# Reading a Binder Against a Nucleotidyltransferase Domain

The target is the nucleotidyltransferase domain-containing protein from Candidatus Rokubacteria bacterium.

Target sequence: MSVLAAVTALLTAHRTRFALIGAAAMAVHGVSRATSDLDLLVVNVECLQTSYWKSSELGGADVAIHAGDVDDPLAGVIRIRESEASQPLDLVVGRGPWVPAVLQRARDAEIEGVRLPVATPSDLILLKLYAGGSQDAWDIEQLLAAGDSAAIGAAVERELPALPTEARHLWRRIRG

Starting binder, the first template: GIEEIVEGFKRAFDRIAEEVRRELERQGLDVREVKDEFFLLLTKAVFKEYRKIVEKYKSPEVAEELNKVHREWSESRYV

Everything here is computed, not measured: the structures are models, and each effect is judged by how a structure prediction model scores the interface.

## N to R at position 67, R to Q at position 71, W to F at position 73

Start near the binder's C-terminal end. On helix 3, N67 hydrogen-bonds to the target's W138 and Q142, while R71 sits close to the target's R33, positive beside positive. W73, in the loop that follows, has no steady contact. Does changing all three strengthen, weaken or preserve binding?

Result: Weakens it, by this estimate, so the template stays as it was. R67 packs on Q142 but makes neither of the old hydrogen bonds, and that loss may outweigh the relief of removing a like charge. Q71 now packs on A34 and hydrogen-bonds to its backbone. F73 still finds no steady partner.

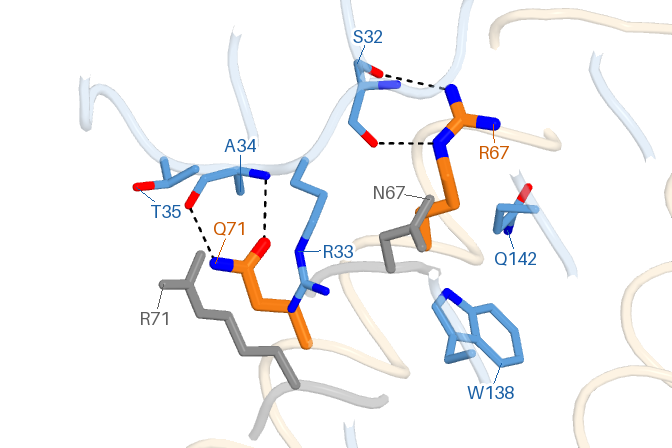
N to R at position 67 and R to Q at position 71, near target residues R33, A34, W138 and Q142; old side chains are gray, new ones orange and target residues blue. In every panel, a dashed line is a polar contact in that particular model; the description keeps to bonds found in a majority of the models.

## F to V at position 9, F to L at position 47, R to F at position 51

Now three mutations on two helices. F9, on helix 1, only grazes the target's W138. On helix 2, F47 packs on W138, E141 and Q142, and R51 packs on A145. Claim: this variant is a better binder than the template. Agree or disagree?

Result: Disagree; it is predicted to bind far worse. The model no longer places the binder with confidence, so there are no new contacts to read. Losing the aromatic ring at 47 is a plausible cause, but the other two mutations share the suspicion.

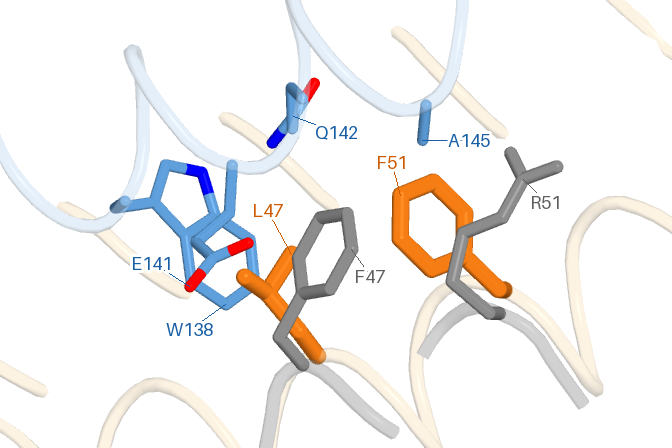
F to L at position 47 and R to F at position 51, near target residues W138, E141, Q142 and A145.

## H to L at position 70, R to Q at position 71

The template is still the starting design. H70, on helix 3, packs on the target's W138, and its neighbor R71 faces R33. Is this variant likely to gain or lose affinity?

Result: Likely to gain affinity, according to the model, and it becomes the new template. L70 still packs on W138, while Q71 packs on S32 and hydrogen-bonds to its backbone. The binder also shifts: D36 gains contact with S134, and Y50 trades W138 and Q142 for A145. Removing a positive charge from beside R33 probably helps, though the two mutations can't be separated.

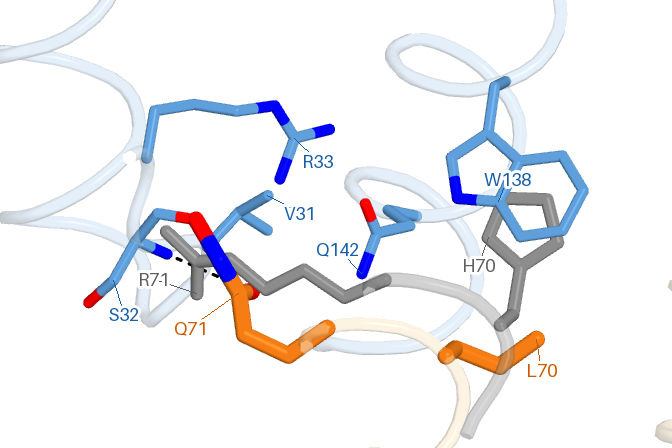
H to L at position 70 and R to Q at position 71, near target residues S32, R33 and W138.

## L to E at position 40, K to W at position 44

Both residues lie on helix 2, near the end of the target chain. L40 packs on R173 and I174. K44 packs on the same pair and hydrogen-bonds to the backbone of R173. With E at 40 and W at 44, is binding tightened or loosened?

Result: Loosened, and by a wide margin, by the look of the prediction; the template is kept. No trustworthy placement remains. Perhaps a charged E is a poor replacement for L against the nonpolar I174, but the loss of K44 could matter as much.

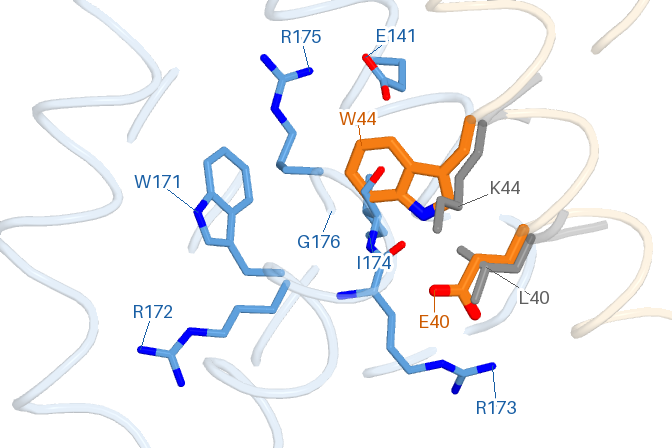
L to E at position 40 and K to W at position 44, near target residues R173 and I174.

## E to N at position 37, F to I at position 47

E37, on helix 2, forms a salt bridge with the target's R173. F47 is back in question, packed on W138, E141 and Q142. What is your best estimate: stronger, weaker or unchanged?

Result: Much weaker, by this estimate, and the template holds its place. The predicted complex loses its definition again. N carries no charge, so it cannot keep the salt bridge; I is nonpolar but has no ring. Either change could be responsible.

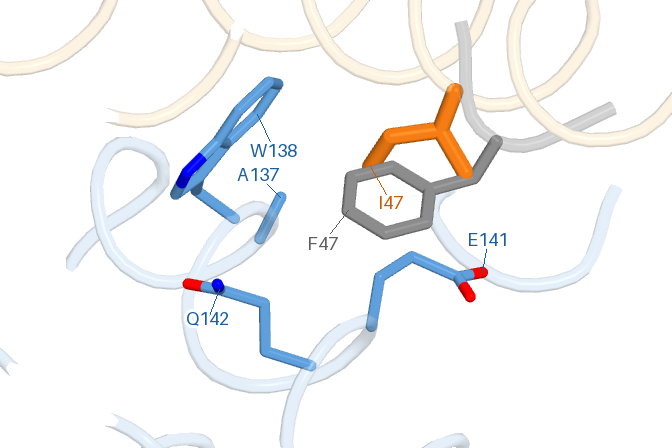
F to I at position 47, near target residues A137, W138, E141 and Q142.

## E to Q at position 37, F to L at position 47

Try a gentler pair at the same positions. Q is nearly the size of E, and L is nonpolar like F. The old contacts are the same: E37 with R173, F47 with W138, E141 and Q142. Claim: this variant beats the template. Agree or disagree?

Result: Disagree; it is expected to bind far worse, and the template remains. Once more the model cannot settle on a pose. Similar size does not rescue the pair, which fits a need for E37's charge, F47's ring, or both.

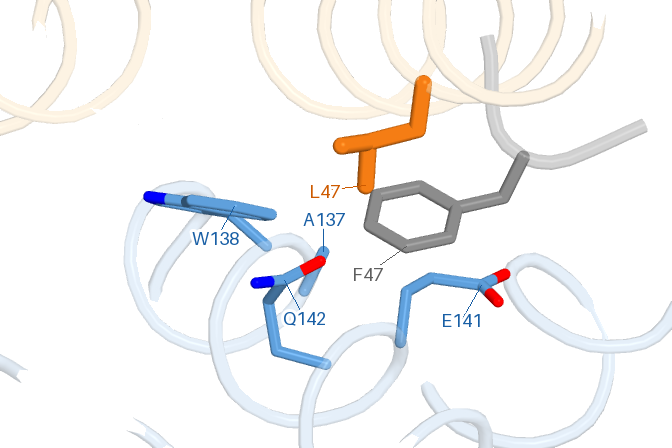
F to L at position 47, near target residues A137, W138, E141 and Q142.

## E to L at position 75

Here is a single mutation, so whatever happens belongs to it. E75 lies in the loop after helix 3 and has only slight contact with the target's A34. Does the variant gain or lose affinity?

Result: Likely to gain affinity, the model says, and this is the new template. L75 packs on W138, a nonpolar side chain meeting a large aromatic one, which is the probable reason. Around it, F13 also reaches W138, and Q71 adds contacts with G30 and V31. Some contacts go: W73 loses its packing on W138, K44 its packing on I174, and D36 its hydrogen bond to S134.

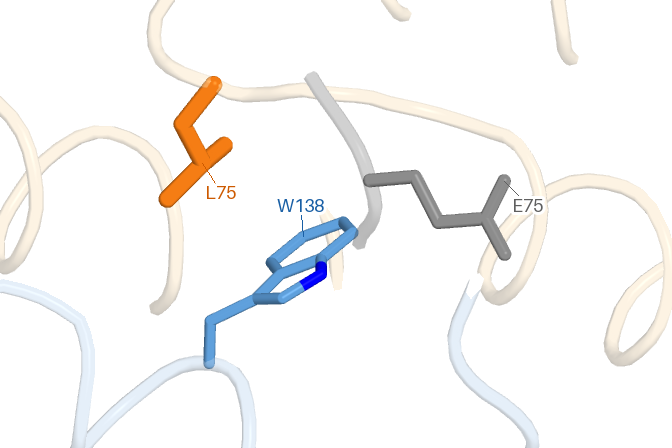
E to L at position 75, near target residue W138.

## D to S at position 36, F to N at position 47, W to L at position 73

On helix 2, D36 packs on S134 and F47 keeps its place against W138, E141 and Q142. In the loop, W73 now touches W138 only lightly. Do these three mutations tighten or loosen binding?

Result: Loosened severely, by the look of the model, so the template is unchanged. No reliable pose survives. N is small and polar, a doubtful partner for W138, but three mutations went in together and none can be singled out.

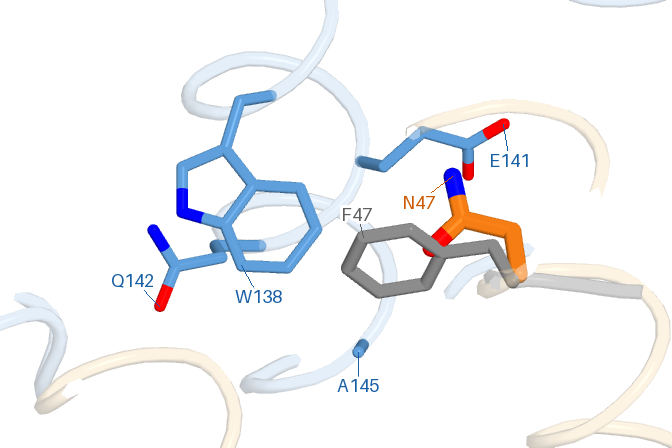
F to N at position 47, near target residues W138, E141, Q142 and A145.

## V to I at position 46, E to R at position 64, L to K at position 70

V46, on helix 2, packs on W138. L70, on helix 3, packs on W138 and Q142. E64, also on helix 3, has no steady contact. Would you estimate stronger, weaker or preserved binding?

Result: Far weaker, by this estimate, and the template stands. The interface can no longer be modelled with confidence. K puts a positive charge where a nonpolar side chain had met W138, a likely problem, though not an isolated one.

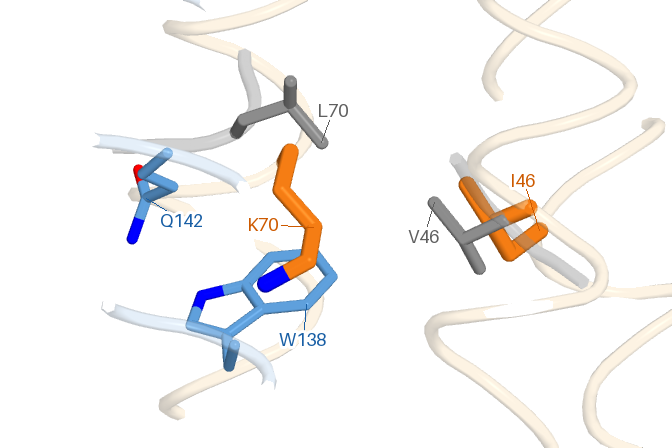
V to I at position 46 and L to K at position 70, near target residues W138 and Q142.

## W to F at position 73, S to D at position 76

Both positions are in the C-terminal loop. W73 brushes W138, and S76 has no steady contact. Claim: the variant is the better binder. Agree or disagree?

Result: Disagree; it is predicted to bind worse, and the template is retained. F73 does pack on W138, and the backbone of L70 gains a hydrogen bond to that residue. But L75 loses its own packing there, which may be the cost. D76 touches nothing steadily.

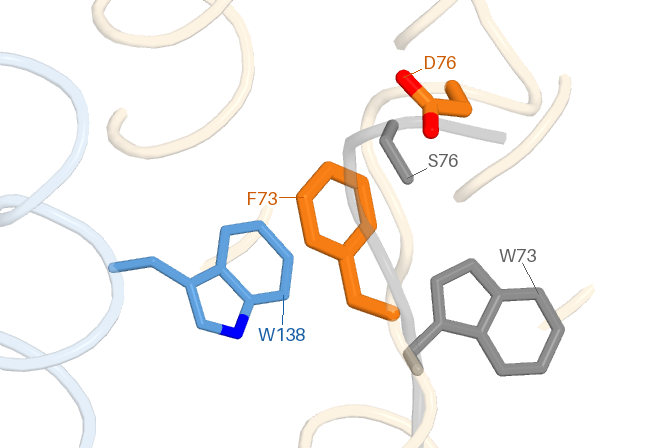
W to F at position 73 and S to D at position 76, near target residue W138.

## F to M at position 47, Y to M at position 50, L to R at position 75

F47 packs on W138, E141 and Q142; Y50, one turn along helix 2, packs on A145; L75 packs on W138 from the loop. Is affinity likely gained or lost?

Result: Likely lost, and heavily, in the model's view; the template carries on. The pose dissolves. M is nonpolar and flexible but lacks a ring, and R brings charge to a place where L had packed on W138. The blame stays shared.

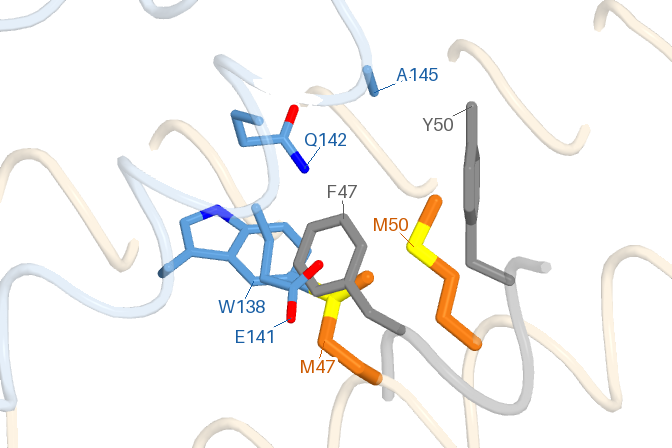
F to M at position 47 and Y to M at position 50, near target residues W138, Q142 and A145.

## F to H at position 39

Another single mutation. F39, on helix 2, packs on the target's S134 and Q135. With H there, is binding tightened or loosened?

Result: Loosened, by the look of the prediction, and the template stays. H39 has only faint contact with S134, and L40 loses its packing on I174. D36 regains a hydrogen bond to S134, evidently not enough to compensate. H is smaller and more polar than F, which probably explains the thinner packing.

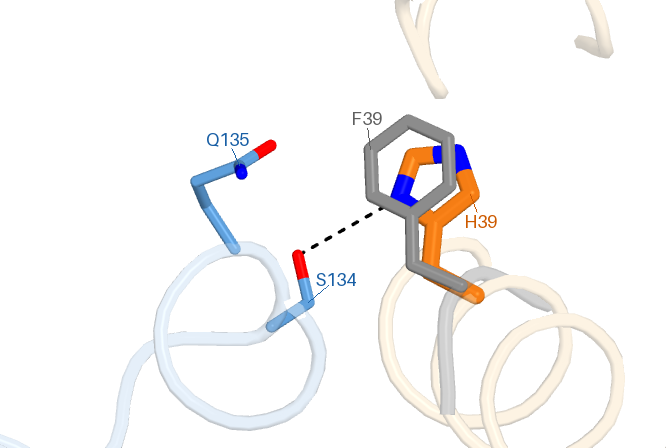
F to H at position 39, near target residues S134 and Q135.

## F to H at position 39, F to K at position 47, N to V at position 67

Keep that H and add two more mutations. F47 has its usual contacts with W138, E141 and Q142, while N67 now only skims A145 and A146. What is your estimate this time?

Result: Much weaker binding, by this estimate, with the template untouched. H39 alone leaves a readable pose; this combination does not. The further damage therefore seems to come from K47, V67 or the two together, and a charged chain replacing a ring against W138 is a reasonable suspect.

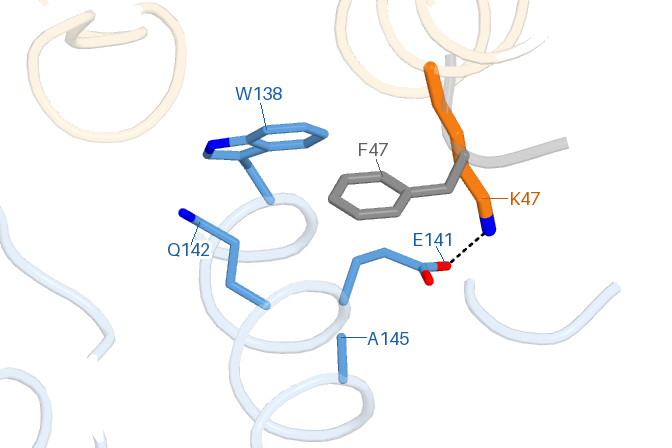
F to K at position 47, near target residues W138, E141, Q142 and A145.

## W to F at position 73, S to D at position 74

W73 still has light contact with W138, and S74 beside it has no steady partner. Claim: this variant outdoes the template. Agree or disagree?

Result: Disagree; the model expects worse binding, and the template is kept. F73 packs on W138 again, yet Q71 loses its packing on V31 and its hydrogen bond to the backbone of S32. Those losses may account for the drop, but which mutation causes them is unclear.

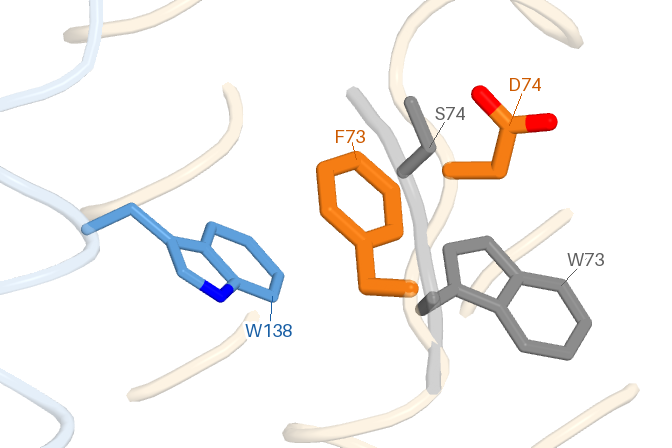
W to F at position 73 and S to D at position 74, near target residue W138.

## L to F at position 42, N to R at position 67, W to F at position 73

L42, on helix 2, has no steady contact. N67 skims A145 and A146, and W73 brushes W138. Two of these mutations have appeared before in other company. Does affinity rise or fall?

Result: Likely to rise, the model predicts, giving a new template. F42 and F73 both pack on W138, R67 packs on A145 and A146, and the backbone of L70 hydrogen-bonds to W138. More aromatic contact with W138 is a fair explanation. N67 had already lost its hydrogen bonds to W138 and Q142, so replacing it now gives up less.

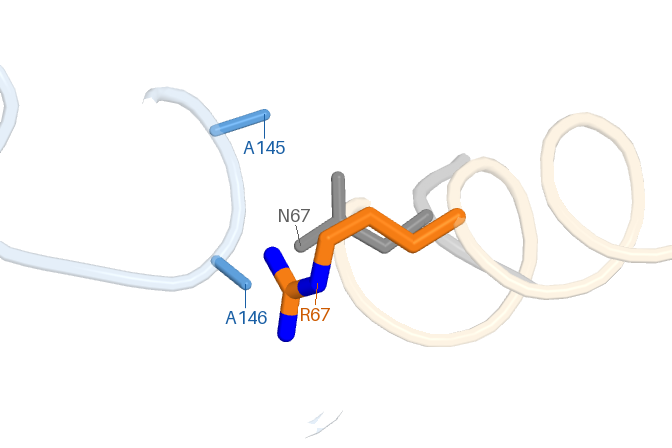
N to R at position 67, near target residues A145 and A146.

## The final design

That last variant is the overall best, predicted to bind far better than the starting design.

Final binder: GIEEIVEGFKRAFDRIAEEVRRELERQGLDVREVKDEFFLLFTKAVFKEYRKIVEKYKSPEVAEELRKVLQEFSLSRYV

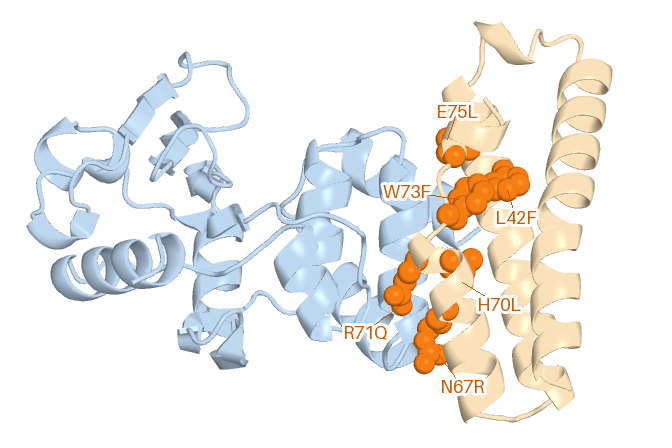
The whole final complex, with the target pale blue, the binder pale orange and the side chains that differ from the start shown as orange spheres.

## What this target wants from a binder

W138 is the center of the modelled interface. The predictions favor surrounding it with nonpolar and aromatic side chains: F13, F42, T43, V46, F47, L70 and F73 all pack on it in the final design. The clearest single lesson is at 75, where L is favored over E, although L75 no longer has a listed contact at the end.

Keep F at 47. L, I, N, M and K all accompany severe predicted losses, but never alone, so the case is strong without being proven. F is also favored at 39, where H by itself weakens the prediction.

Near R173, the predictions favor a negative charge at 37, with nonpolar L at 40 and K at 44; the replacements there were tested only in pairs. Near R33, avoid a positive charge at 71. Q fits better, though it succeeded only alongside L70.

Finally, context matters. R67 and F73 appear in both weaker and stronger variants, so neither is good or bad by itself. Be wary of charge at 70 and 75, and of D at 74 or 76, remembering that each was tried only in combination.